# Changing a nanobody against ribosomal protein uL24

The target is uL24, a protein of the large ribosomal subunit, here from environmental samples.

Target sequence: MEYPRYKVRKDDNVMVMKGKAKGKTGRVVRVIPESAKLIVEKLNMAKRHYKPSKKYPHGGIVEKELPIAVANVMILCGKCKGPVRIGRKLLGDGKKVRYCKSCKEVFDK

Starting nanobody: EVQLVESGGGVVQPGGSLRLSCVASRIDISGNLMAWYRQTPGNQRDWLATIQDDGTTVYADSVKGRFTVSRDNAKNTVYLQMNSLRPEDTALYYCRDTDSPYWGQGTLVTVSS

Computed backbone of the complex, before any changes:
């Protein structure tokens, strides 16, 4: 079985290119391979109204991160400071890494 | 060899507008991720805006609402419309094909009264 080949991994910094959170940046906290989506920390927030219950005895409004399609984000290169496309290559020790196509900086150190 | 030539810079008063152009040669930019950057002396280049091949645009918070990036693929050209200019926008402005390592010489924008 081949690994899913998503451009984005947990802990990457990304910029949202489309949708409600467009232009915002954040760290990927989870990748959801089954639907090709990801959760970005504090982005794509939705308010959820909870009535009083055992779990939420006072009720209220809670903000939660909704999933964002992988196709709608780009990796944010720390050196370039902007969204970039990535490449892949083998290092001299055989390790496969992702790199910034713009400045050639390796992401997976 | 690939060339990106920026033009349209100049001196303008605060609140003014300028339109920058970036003409590419020896590449067809219609499928490329194009971006604008700026640089002040002693600092690294700062990303300002990116436009994808499908016309999707994203902006840095510092310029959102004031700057508009666009492209004219028939002219192999990218534009940056800069409105409501401020003294802190004074910089050397570069366009870039983000999928290549090349930078142009840039075009200087000076915002002063």
């Amino acid at each position: 079985m081949e690994y899913p080949r998503y451009k984005v991994r947990k802990d990457d910094n990304v910029m949202v290119m489309k949708g409600k959170a467009k232009g915002k940046t954040g760290r990927v906290v989870r990748v959801i391979p089954e639907s090709a989506k990801l959760i970005v920390e504090k982005l794509n927030m939705a308010k959820r109204h909870y009535k009083p219950s055992k779990k939420y005895p006072h009720g209220g409004i809670v903000e939660k991160e909704l999933p964002i399609a992988v196709a709608n984000v780009m990796i944010l290169c720390g050196k370039c400071k902007g969204p970039v496309r990535i490449g892949r290559k083998l290092l001299g020790d055989g390790k496969k890494v992702r790199y910034c196509k713009s400045c050639k900086e390796v992401f997976d150190k | 060899e690939v060339q990106l030539v920026e033009s349209g810079g100049g001196v303008v008063q605060p609140g003014g507008s300028l339109r920058l152009s970036c003409v590419a040669s020896r590449i067809d930019i219609s499928g490329n991720l194009m971006a604008w950057y700026r640089q002040t002396p002693g600092n690294q280049r700062d990303w300002l805006a990116t436009i994808q091949d499908d016309g999707t645009t994203v902006y840095a918070d510092s310029v959102k609402g004031r700057f508009t990036v666009s492209r004219d693929n028939a002219k192999n050209t990218v534009y940056l419309q800069m409105n409501s200019l401020r003294p802190e926008d004074t910089a050397l402005y570069y366009c870039r094909d983000t999928d290549s390592p090349y930078w142009g010489q840039g075009t200087l924008v000076t915002v002063s009264s």

The site on the target combines nonpolar residues (M15, M17, M74, P83, V84) with positively charged ones, including K18, K22 and R85, and a loop around S102. The nanobody meets it with its three binding loops, CDR1 to CDR3, and framework residue W47. Numbering runs sequentially along each chain, not by an antibody scheme. All structures and outcomes here are computed, not measured.

1. Changing D to P at position 53, R to K at 96 and P to S at 101 is predicted to be helpful. In CDR3, K96 keeps a hydrogen bond to the backbone of target S102, and S101 settles against target K104. In CDR2, P53 gives up a faint contact with target R85. No single change can take the credit, and all three carry forward.

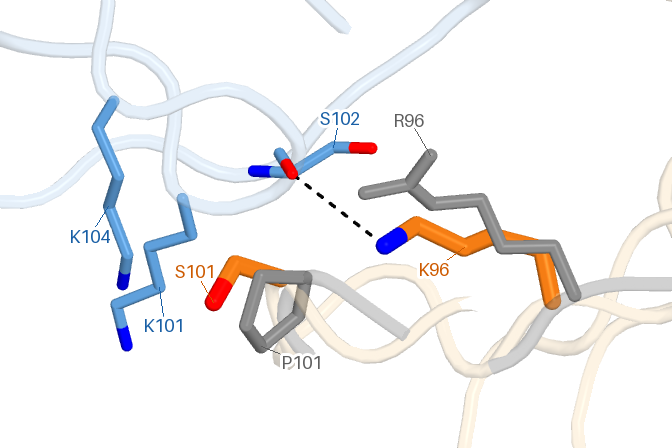
R to K at 96 and P to S at 101, with old side chains gray, new ones orange, and target K101, S102 and K104 blue. In every panel, a dashed line is a polar contact in that particular model; only those that persist from model to model count as bonds in the text.

2. With Q to R at position 52, the nanobody is predicted to bind worse than the best design so far. This CDR2 residue still rests on target M17, but now brings a positive charge close to target K18. Repulsion is a plausible cost, and Q52 stays.

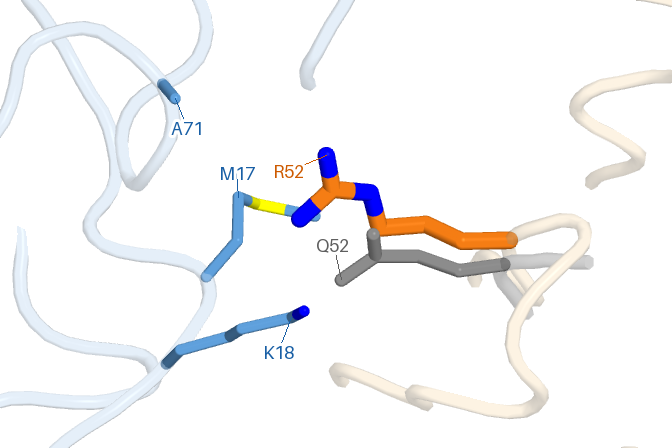
Q to R at 52, with target M17, K18 and A71.

3. G to K at position 31, with P back to D at 53, comes out ahead in the prediction. The restored D53 forms a salt bridge with target R85, whereas K31 in CDR1 only grazes that arginine, as glycine did. The charge pair is the more visible explanation, though this step does not isolate it. Both changes are kept.

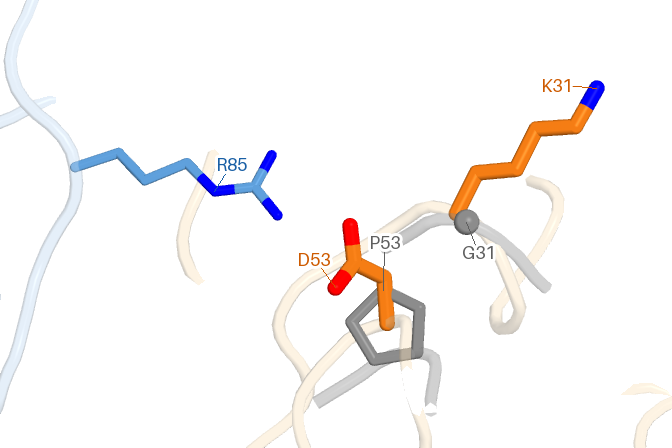
G to K at 31 and P to D at 53, with target R85.

4. Changing D to S at position 99 and S to G at 100 is predicted to be harmful. Neutral serine cannot replace the salt bridge from D99 to target R85, and the nanobody's T98 loses its backbone hydrogen bond with target S102. Glycine may also loosen CDR3. The pair is dropped.

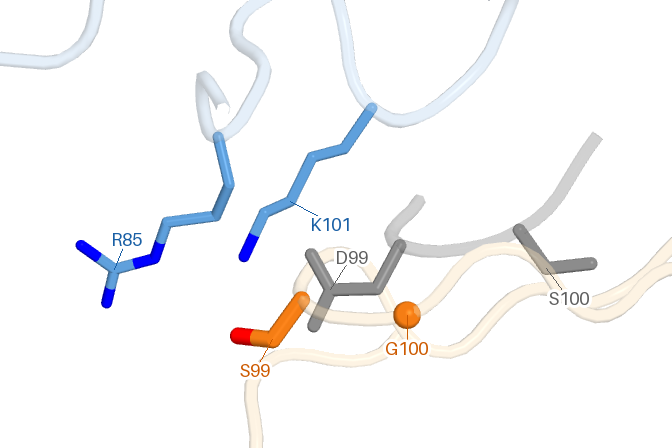
D to S at 99 and S to G at 100, with target R85 and K101.

5. The variant with Q to F at position 52 and K to H at 96 is expected to be a weaker binder. F52 still touches target M17 but cannot hydrogen-bond to its backbone as glutamine did. Although H96 bonds to target S102, the nanobody shifts, and CDR2 loses its salt bridge to target K18 and its hydrogen bond to target K22. Neither change is kept.

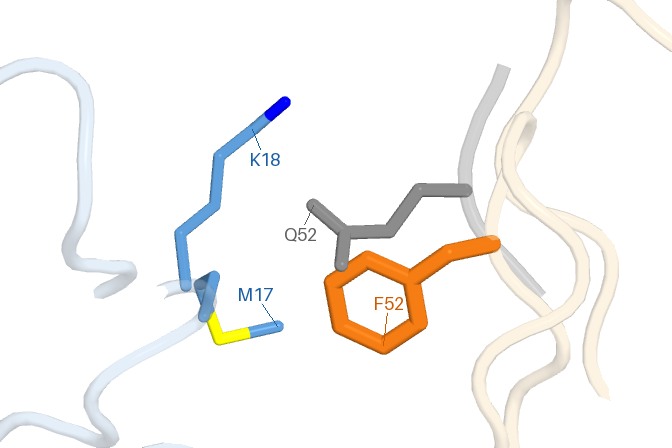
Q to F at 52, with target M17 and K18.

6. D to F at position 54 and V to D at 58 come out far behind in the prediction and are discarded. The variant cannot be placed reliably, so only the old contacts offer clues. D54 paired with target K18, and V58 nestled against target M15, M17 and K22. Removing a salt bridge and pushing a charge toward methionines could each be costly.

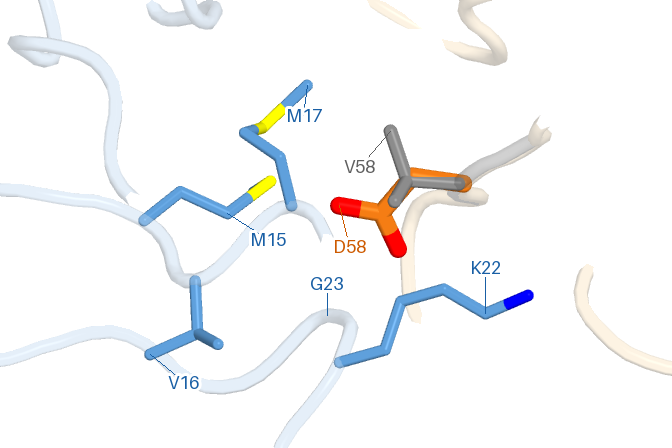
V to D at 58, overlaid on the earlier pose, with target M15, M17 and K22.

7. S to N at position 100 is predicted to bind better and joins the best design so far. Serine only brushed target K101 and S102, and asparagine makes no lasting contact, so the effect is probably indirect. Nanobody K31 and Y37 gain hydrogen bonds to target R85 and C80, respectively, and L33 reaches target V84, while a few other contacts disappear.

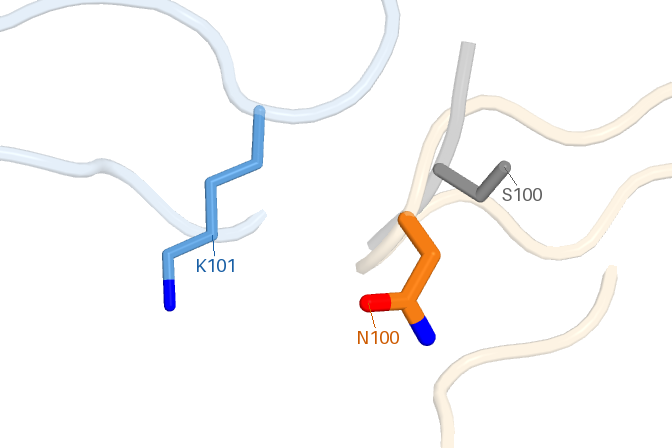
S to N at 100, with target K101.

8. Changing K to L at position 96 and T to V at 98 gives what is expected to be a weaker binder. Both old residues hydrogen-bonded to target S102, and neither replacement does. Nanobody L33 also loses contact with target V84 and R85. This stretch of CDR3 seems better served by the existing polar pair, which stays.

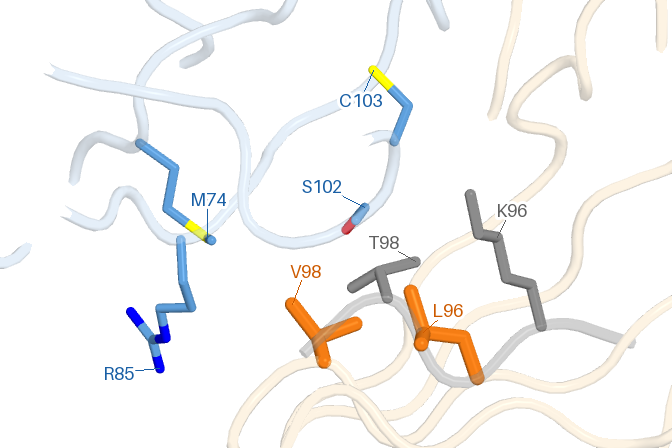
K to L at 96 and T to V at 98, with target R85 and S102.

9. Together, T to I at position 50, T to Y at 56 and T to Q at 98 are predicted to be very harmful. Each adds contacts: I50 reaches target M17, Y56 bonds to that residue's backbone, and Q98 bonds to the backbone of target P83. Yet nanobody K31, L33 and W47 each lose one. The larger side chains may disturb the surrounding fit, though the contacts do not explain so large a drop. None is retained.

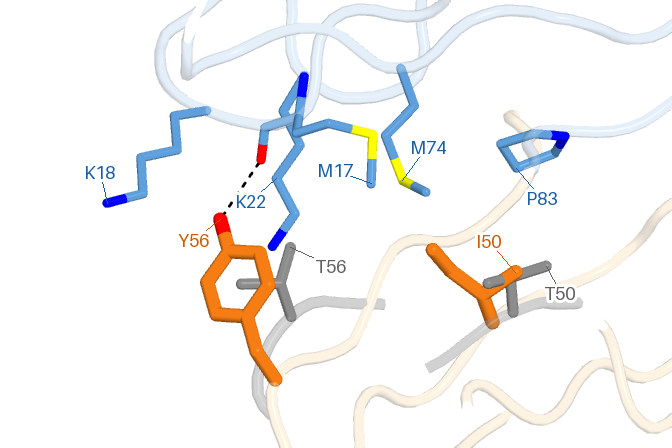
T to Y at 56 and T to I at 50, with target M17, K18, K22 and P83.

10. N to S at position 32, V to T at 58 and D to E at 99 come out behind in the prediction and are dropped. S32 remains marginal, T58 keeps valine's neighbors, and E99 pairs with target K101 as well as R85. The contacts show no clear loss, although threonine's hydroxyl may be poorly suited to target M15 and M17.

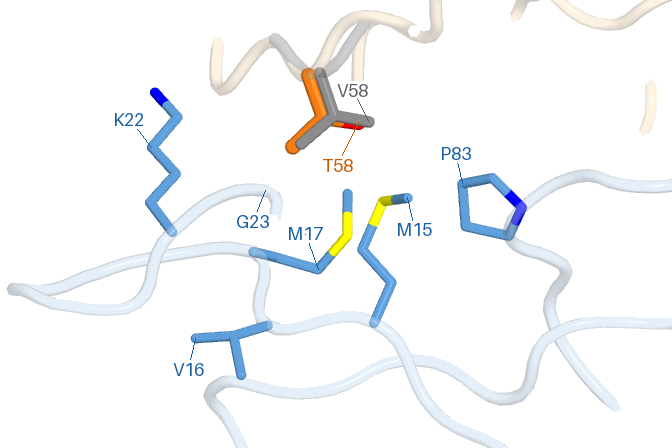
V to T at 58, with target M15, M17 and K22.

11. With N to R at position 32, T to S at 57 and D to S at 99, the design is predicted to bind worse. R32 finds no steady partner, and S57 preserves the backbone hydrogen bond to target K22. Target R85, however, loses its salt bridges from both nanobody positions 99 and 53, which is the likeliest cost. The changes are set aside.

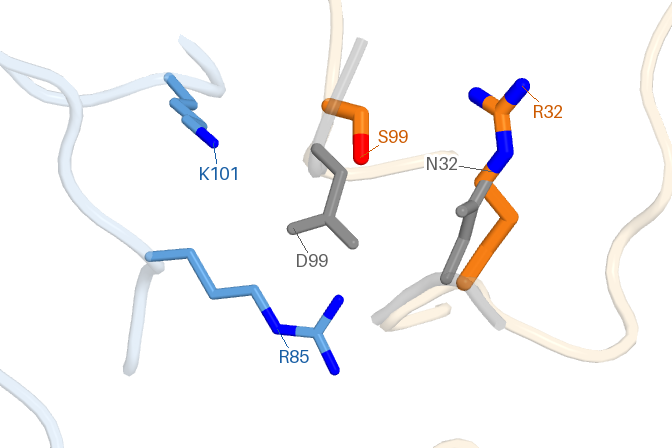
D to S at 99 and N to R at 32, with target R85 and K101.

12. Q to M at position 52, D to E at 53 and T to Y at 98 are expected to make a much weaker binder. The old residues engaged target M17 and M74, R85, and S102, respectively. With no dependable placement for the variant, the cause cannot be assigned, and all three are discarded.

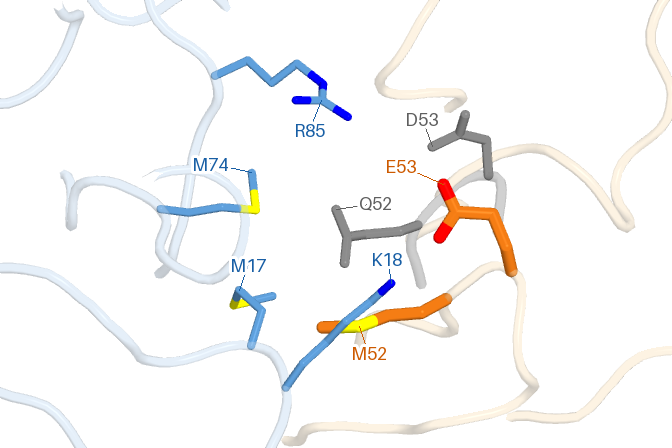
Q to M at 52 and D to E at 53, with target M17, K18, M74 and R85.

13. T to W at position 98, alone, is predicted to be very harmful. T98 lies close enough to target S102 for their backbones to hydrogen-bond. The new arrangement is uncertain, but a bulky ring probably lacks room there, consistent with the large drops in steps 9 and 12. T98 stays.

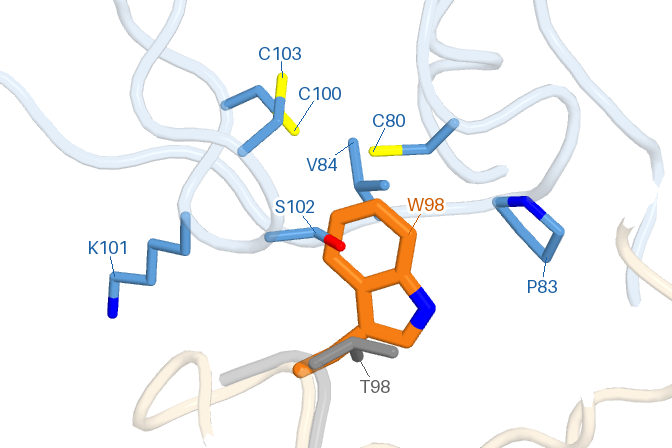
T to W at 98, overlaid on the earlier pose, with target P83, V84 and S102.

14. L to F at position 33 comes out behind in the prediction. Leucine in CDR1 fits against target M74, V84 and R85; phenylalanine misses V84, and nanobody Q52 and T56 lose contacts too. Both side chains are nonpolar, which suggests that shape matters here. L33 is retained.

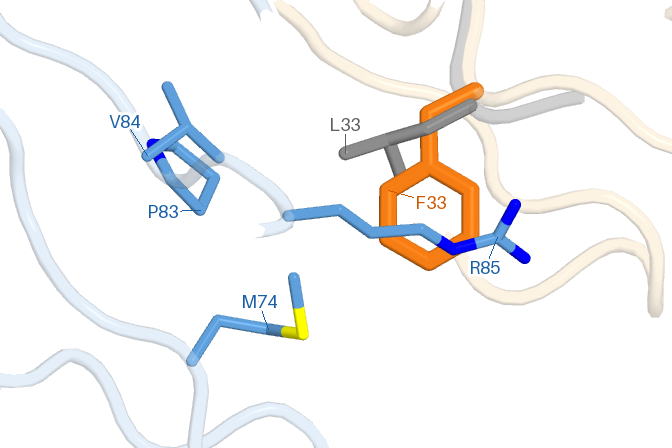
L to F at 33, with target M74, V84 and R85.

15. The variant with L to E at position 33 and K to T at 96 is predicted to bind far worse and is dropped. Its position on the target is unresolved. It puts a charge where leucine met target M74 and V84, and shortens a side chain that bonded to target S102; either could contribute.

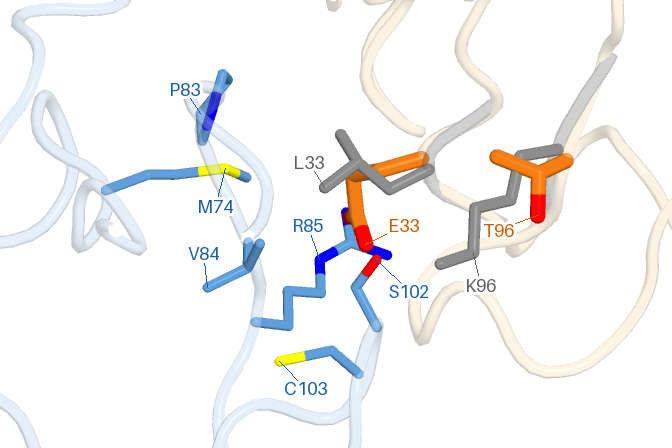
L to E at 33 and K to T at 96, overlaid on the earlier pose, with target M74, V84, R85 and S102.

16. L to D at position 33 is predicted to be harmful. Aspartate gains a salt bridge with target R85 but gives up target M74 and V84, while nanobody T50 comes away from target P83. Another charge pair apparently cannot repay the lost nonpolar fit, so leucine stays.

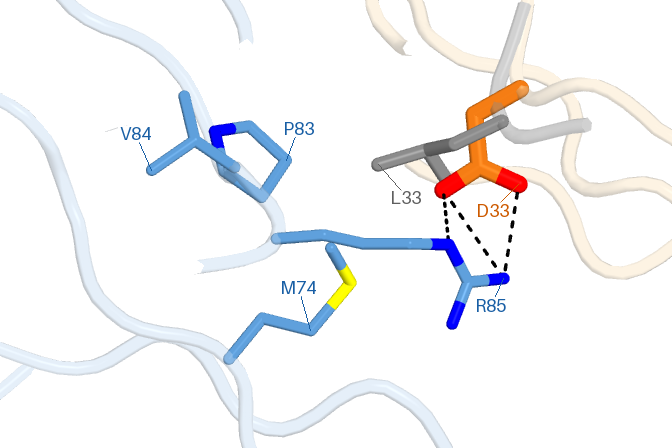
L to D at 33, with target M74, P83, V84 and R85.

17. Changing D to K at position 53 and S to R at 101 is expected to give a much weaker binder. K53 loses the salt bridge to target R85, and R101 trades a hydrogen bond to target S102 for contact with target K104. Both add positive charge near basic target residues, a likely mismatch. Neither carries forward.

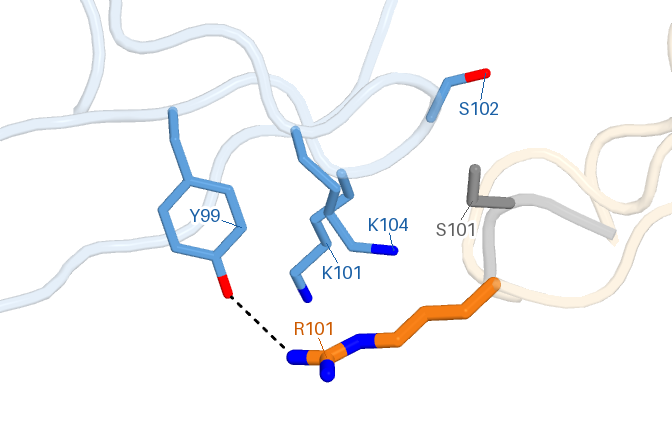
S to R at 101, with target K101, S102 and K104.

18. L to A at position 33 and T to Q at 50 are predicted to bind worse as a pair, and are dropped. Q50 adds a hydrogen bond to the backbone of target P83, but A33 loses target M74 and V84 and only skims R85. Alanine is probably too small to fill leucine's place, though its effect is not isolated.

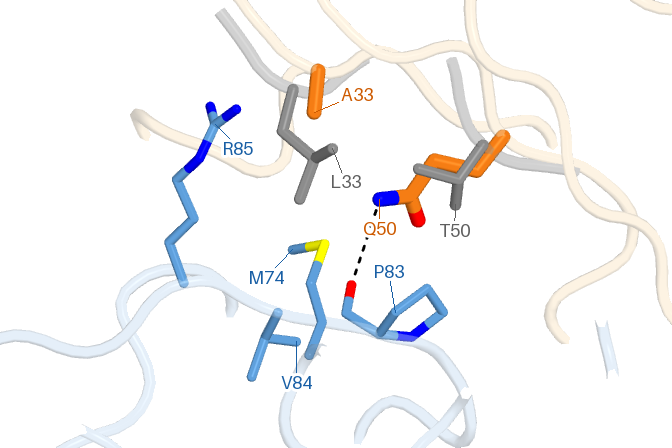
L to A at 33 and T to Q at 50, with target M74, P83, V84 and R85.

19. T to S at position 57 is predicted to be harmless, coming out about level. The hydrogen bond to target K22 involves backbone and survives, which may be why threonine's methyl group matters little. Nanobody T56 loses contact with target M17, and the best design so far keeps T57.

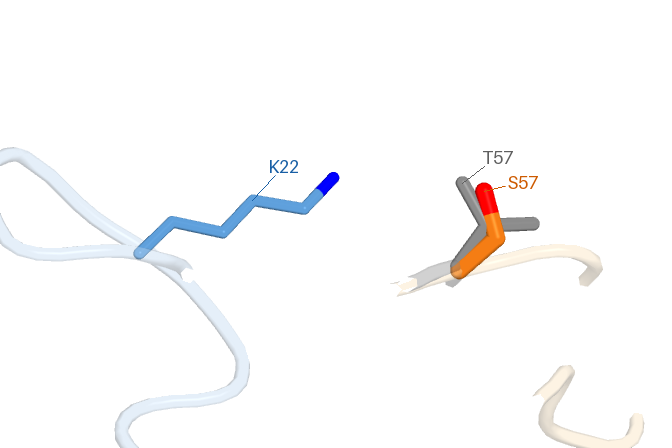
T to S at 57, with target K22.

The best design overall comes from step 7 and is predicted to bind far better than the start. It carries G to K at 31, R to K at 96, S to N at 100 and P to S at 101.

Final nanobody: EVQLVESGGGVVQPGGSLRLSCVASRIDISKNLMAWYRQTPGNQRDWLATIQDDGTTVYADSVKGRFTVSRDNAKNTVYLQMNSLRPEDTALYYCKDTDNSYWGQGTLVTVSS

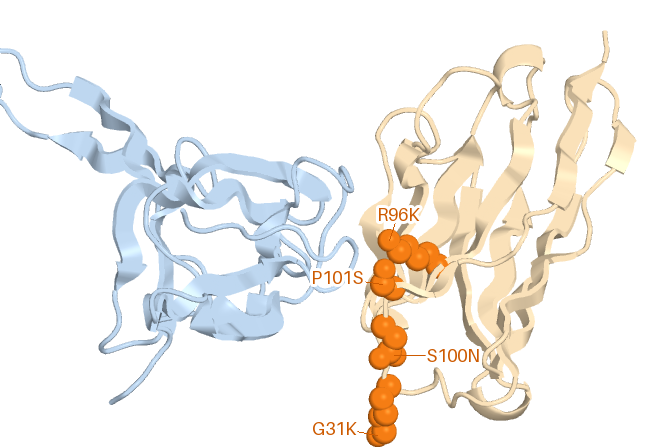
The final complex, with the target pale blue, the nanobody pale orange and side chains that differ from the start as orange spheres.

Against this target, the predictions favor a closely fitted nonpolar center: nanobody L33 on target M74 and V84, W47 on target M15 and P83, and V58 on target M15 and M17. Around it they favor acidic side chains, with D53 and D99 facing target R85 and D54 facing target K18, plus neutral Q52 beside target M17. In CDR3, they favor polar K96 and compact T98, both hydrogen-bonded to target S102.

The predictions argue against bulk at nanobody position 98, a ring or negative charge at 33, and positive charge at 52. Less directly, because those changes came in groups, they also discourage polar residues at 58 and removing the acids at 53, 54 or 99.